User: A histidine on a loop of my target, a Pseudomonas DUF2804 domain-containing protein, is ringed by side chains from a 65-residue minibinder.

Target: MSDRPLPCQLFQARVNGRALQVASVLGGLSLRPELRGPSRHWQWKVIASGRAGRKRAGIGLYFDPDLPLGRHELVGHPQIRVVYYDTPHGRGTLYHSQHLQSGVLTLLAADARRRCLQGCFEFGISAMGFQVSEGRFDLWPG

Starting binder: MKKISLYEVIVTLNGKEYVFTYPSSDPEDEVLEEQFDDLPLYPEFIGMPEDYDEDDVEISVRKIR

Predicted structure:
Amino acid sequence: MSDRPLPCQLFQARVNGRALQVASVLGGLSLRPELRGPSRHWQWKVIASGRAGRKRAGIGLYFDPDLPLGRHELVGHPQIRVVYYDTPHGRGTLYHSQHLQSGVLTLLAADARRRCLQGCFEFGISAMGFQVSEGRFDLWPG
Amino acid sequence: MKKISLYEVIVTLNGKEYVFTYPSSDPEDEVLEEQFDDLPLYPEFIGMPEDYDEDDVEISVRKIR
């Protein structure tokens, strides 16, 4: 598209102090009616996959479309889910935000019409020595 | 602060198994329920197709530590 700027996408995070080497990023507002369950609803999705050191790793953040801007505590938050996945020995381990012991999402922008989705995050399970820090996403920058 | 246990989760879709470890502070029966509720969020992370039919899925959970 010669008369439009290309979108700039940014996803950063450190996993136990090691920078996530991001290979792919997906961000958007989606509805998944084909997924059956007691409720179906729109969700913002921010999904990054890549490597943390020599291991494959991924981070997913999912939150309701009406989540207000600003700072949100992740522990016990009903409208926000966070997932971390890695393959330490070829077998996957999935960490889910229901079991976090710390975490914050600061939502700076989330508007599908204006094409902006921006925020900062951190989270962890200190009992397992697991920490994600310096998280930042800026998808569909304007 | 509750103790974190490790669970083995096996998701079976059309005869294929997808296995992962799931740290959790919940008892096994609640972990199973969580997987049915939340699997649609992350099928691509565990290598499942995104367009699966939930009715074709079986899930088993076993505490391993």

How do they fit together?

Reply: That histidine is target H99. The binder's second strand pairs with target G92 and L94, and its helix lays F45 against the target's sheet. Nothing here is measured: structures and binding effects all come from a model. The template is the best design so far, initially your starting binder.

User: Does the D38->T mutant retain, exceed or fall short of the template's binding?

Reply: It is predicted to retain it. This helix position loses its salt bridge to target R81 and hydrogen bond to H96, but still touches H96. A new bridge from binder E54 to target R36 may compensate. The template stays.

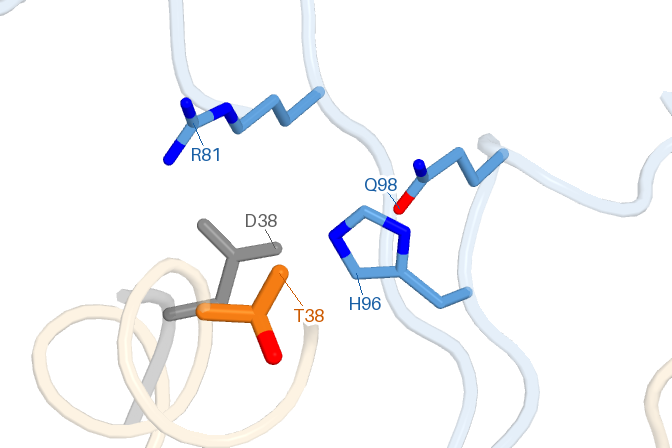
D38->T near target R81, H96 and Q98, with the old side chain gray, the new one orange and the target blue. Only one of the repeated predictions is pictured each time, with dashes for its possible hydrogen bonds; the text follows the consensus of the predictions, so the two can differ.

User: Would I regret ordering E34->K + F45->Y?

Reply: Probably; predicted binding worsens. In the binder's helix, E34 hydrogen-bonds to target H99, and F45 covers target I47, G58 through G60, V83 and Y85. The mutant cannot be placed reliably, so neither change can be singled out.

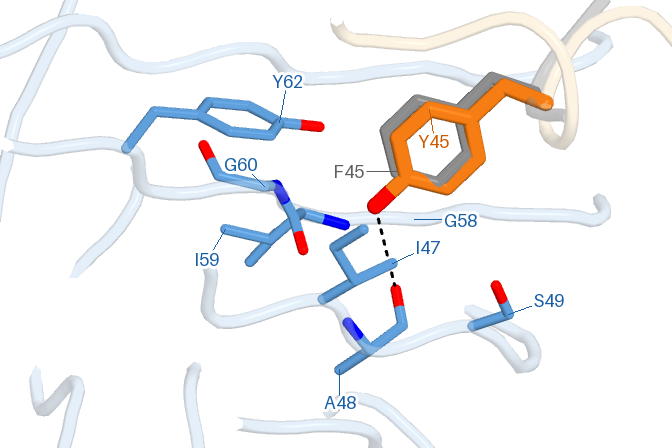
F45->Y near target I47, G58 and Y62.

User: True or false: E54->R changes binding very little.

Reply: True, in the model. This loop position goes from no lasting contact to a hydrogen bond with the backbone of target E34, without evident benefit. The template stays.

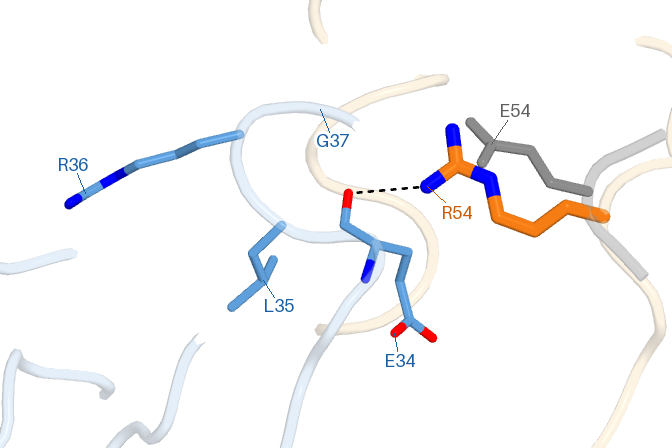
E54->R near target E34 and R36.

User: Does D37->V + E44->Q strengthen binding?

Reply: Yes, stronger binding is predicted, making this the template. Both sit in the helix. V37 newly grazes target E34, while Q44 keeps a faint contact with target I47 and adds Y62. Such light contacts explain little; shedding negative charge from an acidic binder may help.

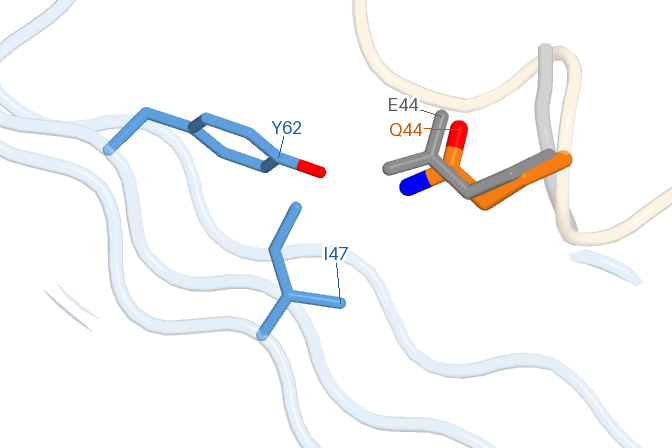
E44->Q near target I47 and Y62.

User: Tag L6->W + F45->W as better, worse or tie.

Reply: Worse, as modelled. On the first strand, W6 presses against target T93 and M128, where leucine only brushed M128. But W45 gains target S49 while losing G60 and V83, and binder I4, Y42 and I46 also lose contacts. The larger rings may disturb the fit.

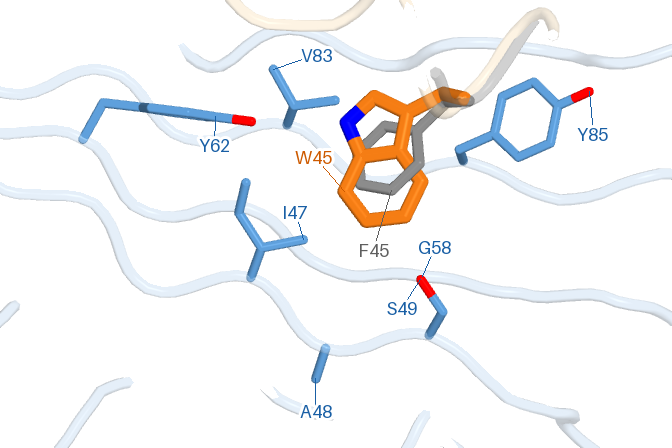
F45->W near target I47, S49, V83 and Y85.

User: How does I46->M fare?

Reply: It is expected to fare worse. Either side chain touches target Y85, but neighboring binder F45 loses target G60 and its backbone hydrogen bond to Y85, and binder Y42 leaves V83. Branched isoleucine may seat the helix better than flexible methionine.

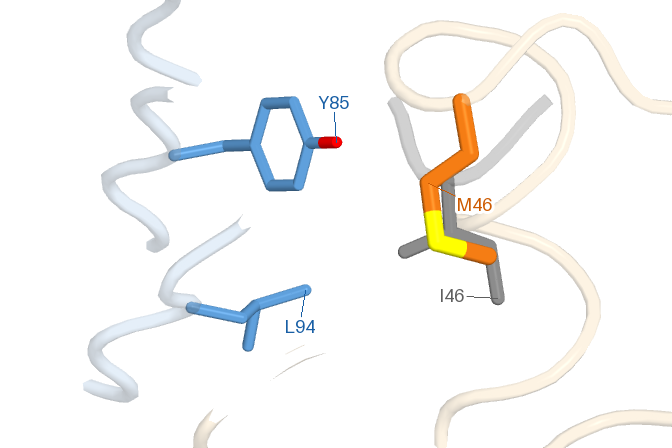
I46->M near target Y85 and L94.

User: Does D38->E retain, exceed or fall short of the template's binding?

Reply: It exceeds it in the prediction and becomes the template. In the outgoing template, D38 reaches only target H96. Glutamate, one carbon longer, keeps that hydrogen bond and also forms a salt bridge with target R81. Binder S25 gains hydrogen bonds to target H99, though binder E34 and Y42 each give up a contact.

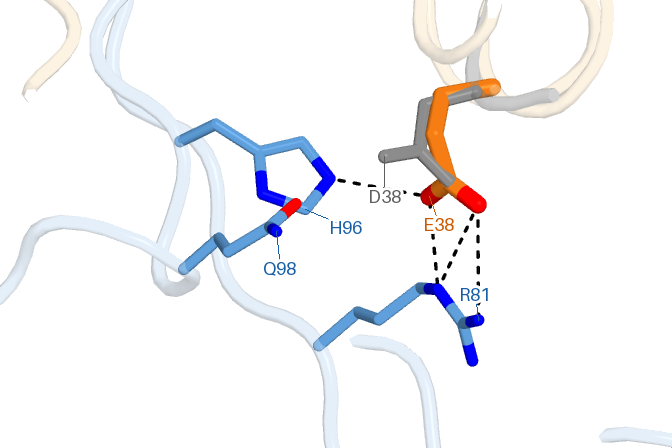
D38->E near target R81 and H96.

User: Is P23->S + E54->K an order I'd regret?

Reply: Probably; computed binding gets far worse. Strand residue P23 nestles against target T93, Y95 and M128; serine trades all that for a backbone hydrogen bond to H99. K54 loses the bridge to target R36, and binder S25 releases H99. Lost proline packing is a plausible cause, though not isolated here.

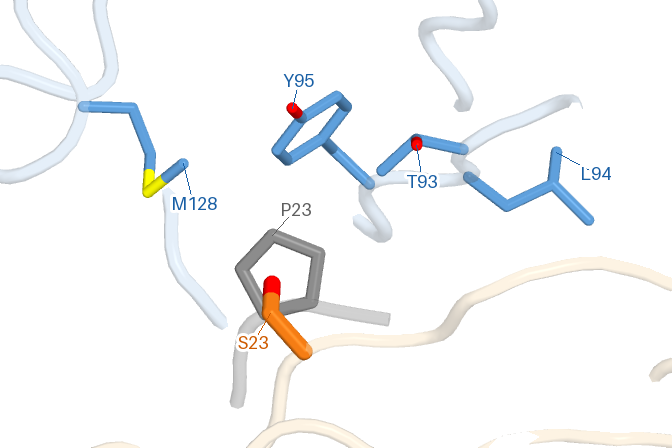
P23->S near target T93, Y95 and M128.

User: True or false: D26->S + E54->P leaves binding much as it is.

Reply: False; predicted binding improves, giving a new template. Both are loop changes. S26 only skims target H99, where aspartate rested against it, and P54 drops the bridge to target R36. Contacts don't explain the gain, although negative charge again falls.

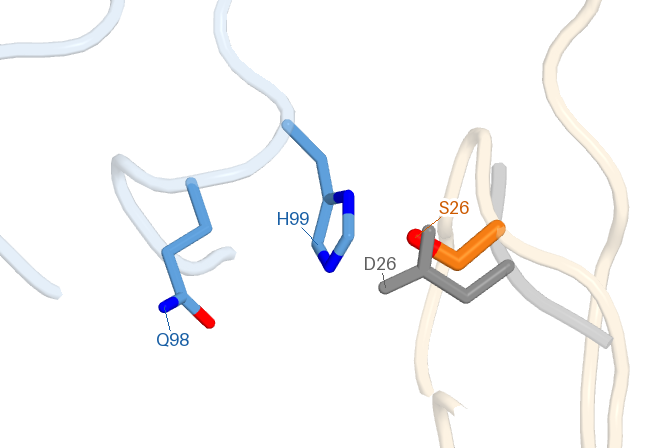
D26->S near target Q98 and H99.

User: Does F45->W alone bring stronger binding?

Reply: No, modelled binding weakens. Tryptophan keeps target I47, G58 and Y85 but loses I59, G60 and V83. Glycines leave a shallow floor on the sheet, which phenylalanine seems to fit more closely.

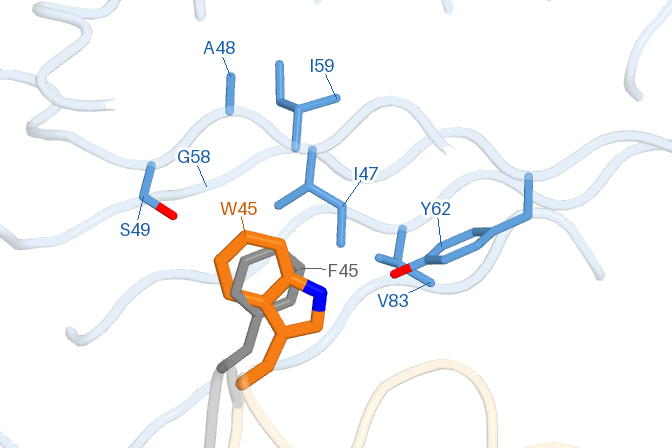
F45->W near target I47, G58, I59 and V83.

User: Better, worse or tie for E38->K?

Reply: Worse, by prediction. Lysine hydrogen-bonds to target Q98 but forfeits the R81 salt bridge and H96 hydrogen bond. Since neutral threonine was tolerated earlier, positive charge near the arginine may add to the cost.

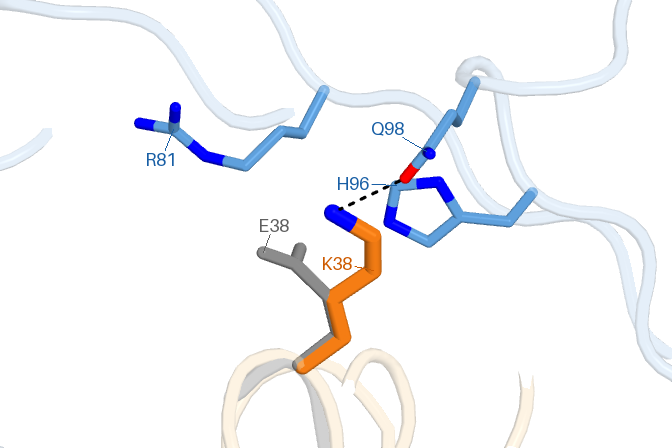
E38->K near target R81, H96 and Q98.

User: Briefly, how does P23->A do?

Reply: Far worse, the model says. Alanine's free backbone amide allows a hydrogen bond with target L94, but only Y95 remains of proline's packing partners, and binder Y22 loses its hydrogen bond to target H99. As with serine, a new backbone bond apparently cannot replace the ring.

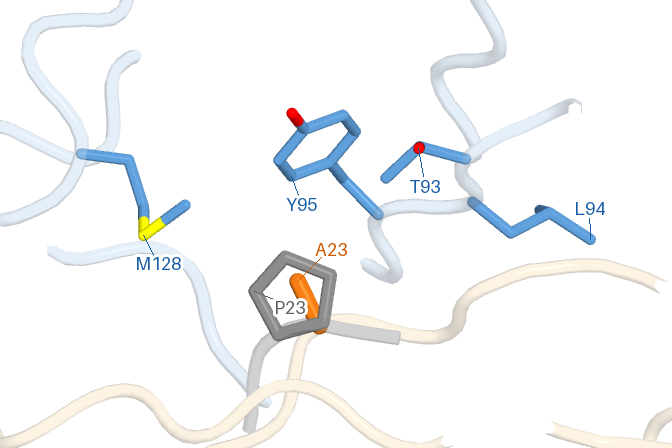
P23->A near target T93, L94, Y95 and M128.

User: Does S26->L match, exceed or fall short of the template?

Reply: It is predicted to fall far short. Leucine touches target H99 more fully, yet binder K2 loses its backbone hydrogen bond to target Q101, and binder F45 loses G60. A bulky, greasy residue here may shift the whole binder.

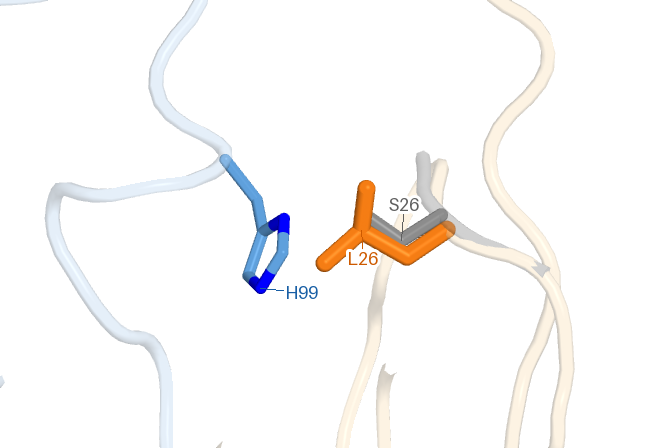
S26->L near target H99.

User: Would I regret E8->A + F20->M?

Reply: Probably; expected binding drops steeply. These strand changes remove E8's salt bridge to target R91 and F20's contact with target G92, though methionine still meets L94. Binder K2 and S25 also lose backbone hydrogen bonds. Either change could be responsible.

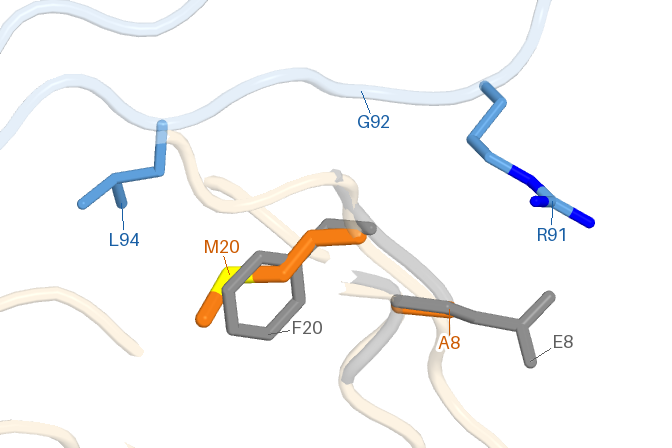
E8->A + F20->M near target R91, G92 and L94.

User: True or false: I4->L makes little difference.

Reply: False; predicted binding deteriorates sharply. Near the binder's N-terminus, isoleucine touches both target I125 and M128. Leucine keeps only M128, and binder K2 releases target Q101. The two are equal in size, so branching seems to matter.

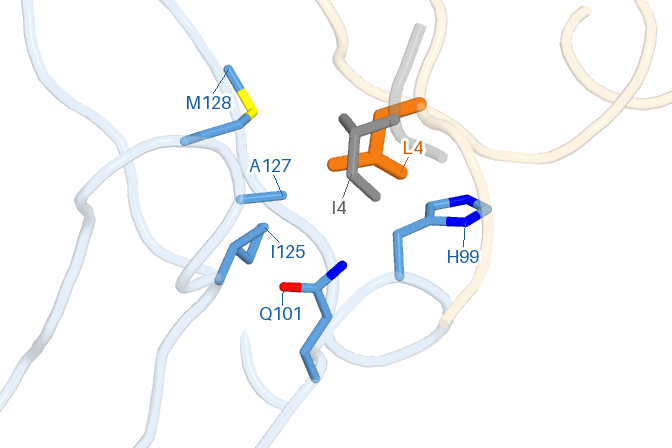
I4->L near target Q101, I125 and M128.

User: Does S24->Q + P40->E tighten binding?

Reply: No, computed binding weakens greatly. Strand residue Q24 still touches target H99 but loses serine's hydrogen bond. In the helix, P40 rests on target E34; glutamate adds a backbone hydrogen bond there and a bridge to target K45, but brings like charges together. Binder K2, I4 and S25 lose contacts too. Either change may be costly.

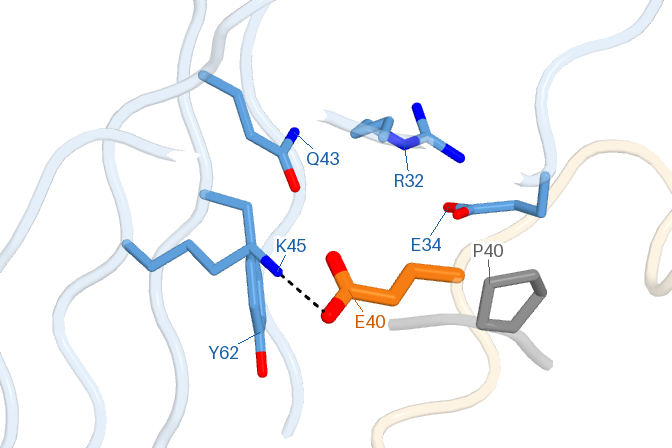
P40->E near target E34 and K45.

User: Tag T21->S + F45->L: better, worse or tie?

Reply: Worse, as predicted. S21 preserves the strand pairing with target G92 and L94. L45 loses target I59, G60, V83 and the backbone hydrogen bond to Y85, despite a new bridge from binder E50 to target K45. Losing the aromatic ring is the likelier cause, though it isn't isolated.

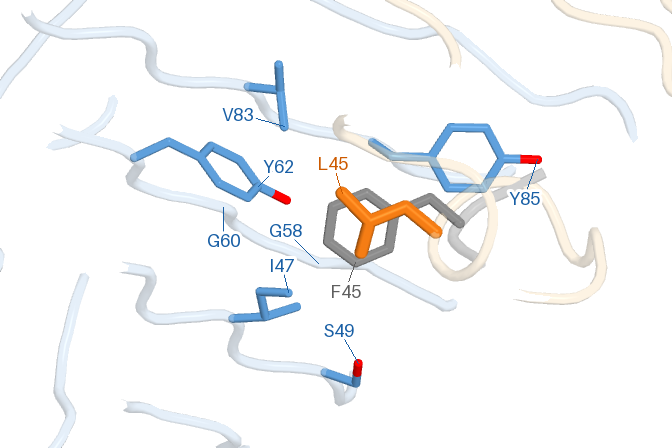
F45->L near target G60, V83 and Y85.

User: Which design is best overall, and what does this target want?

Reply: The best carries D26->S + D37->V + D38->E + E44->Q + E54->P. It is predicted to bind far better than the start, with a confidently modelled interface.

Final binder: MKKISLYEVIVTLNGKEYVFTYPSSSPEDEVLEEQFVELPLYPQFIGMPEDYDPDDVEISVRKIR

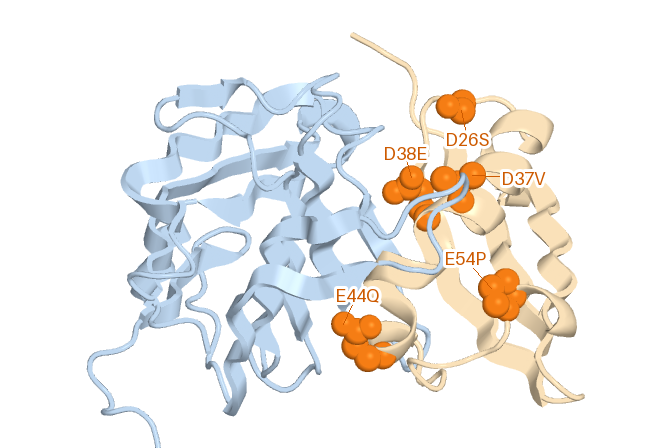
The final complex, with the target pale blue, the binder pale orange and changed side chains as orange spheres.

The predictions favor a strand paired with target G92 and L94, and closely fitted nonpolar binder residues: P23 against T93, Y95 and M128, I4 against I125 and M128, F45 on the glycine floor, and I46 on Y85. They favor binder E38 reaching target R81 and H96, and small polar residues at binder 24 to 26 beside target H99. Binder E8 and F20 look worth keeping, though they were only changed together. Fewer acids around the rim may help, and binder 54 appears to need no contact.

They disfavor lysine at binder 38, leucine at 4 or 26, tryptophan at 45, methionine at 46, and giving up the proline at 23.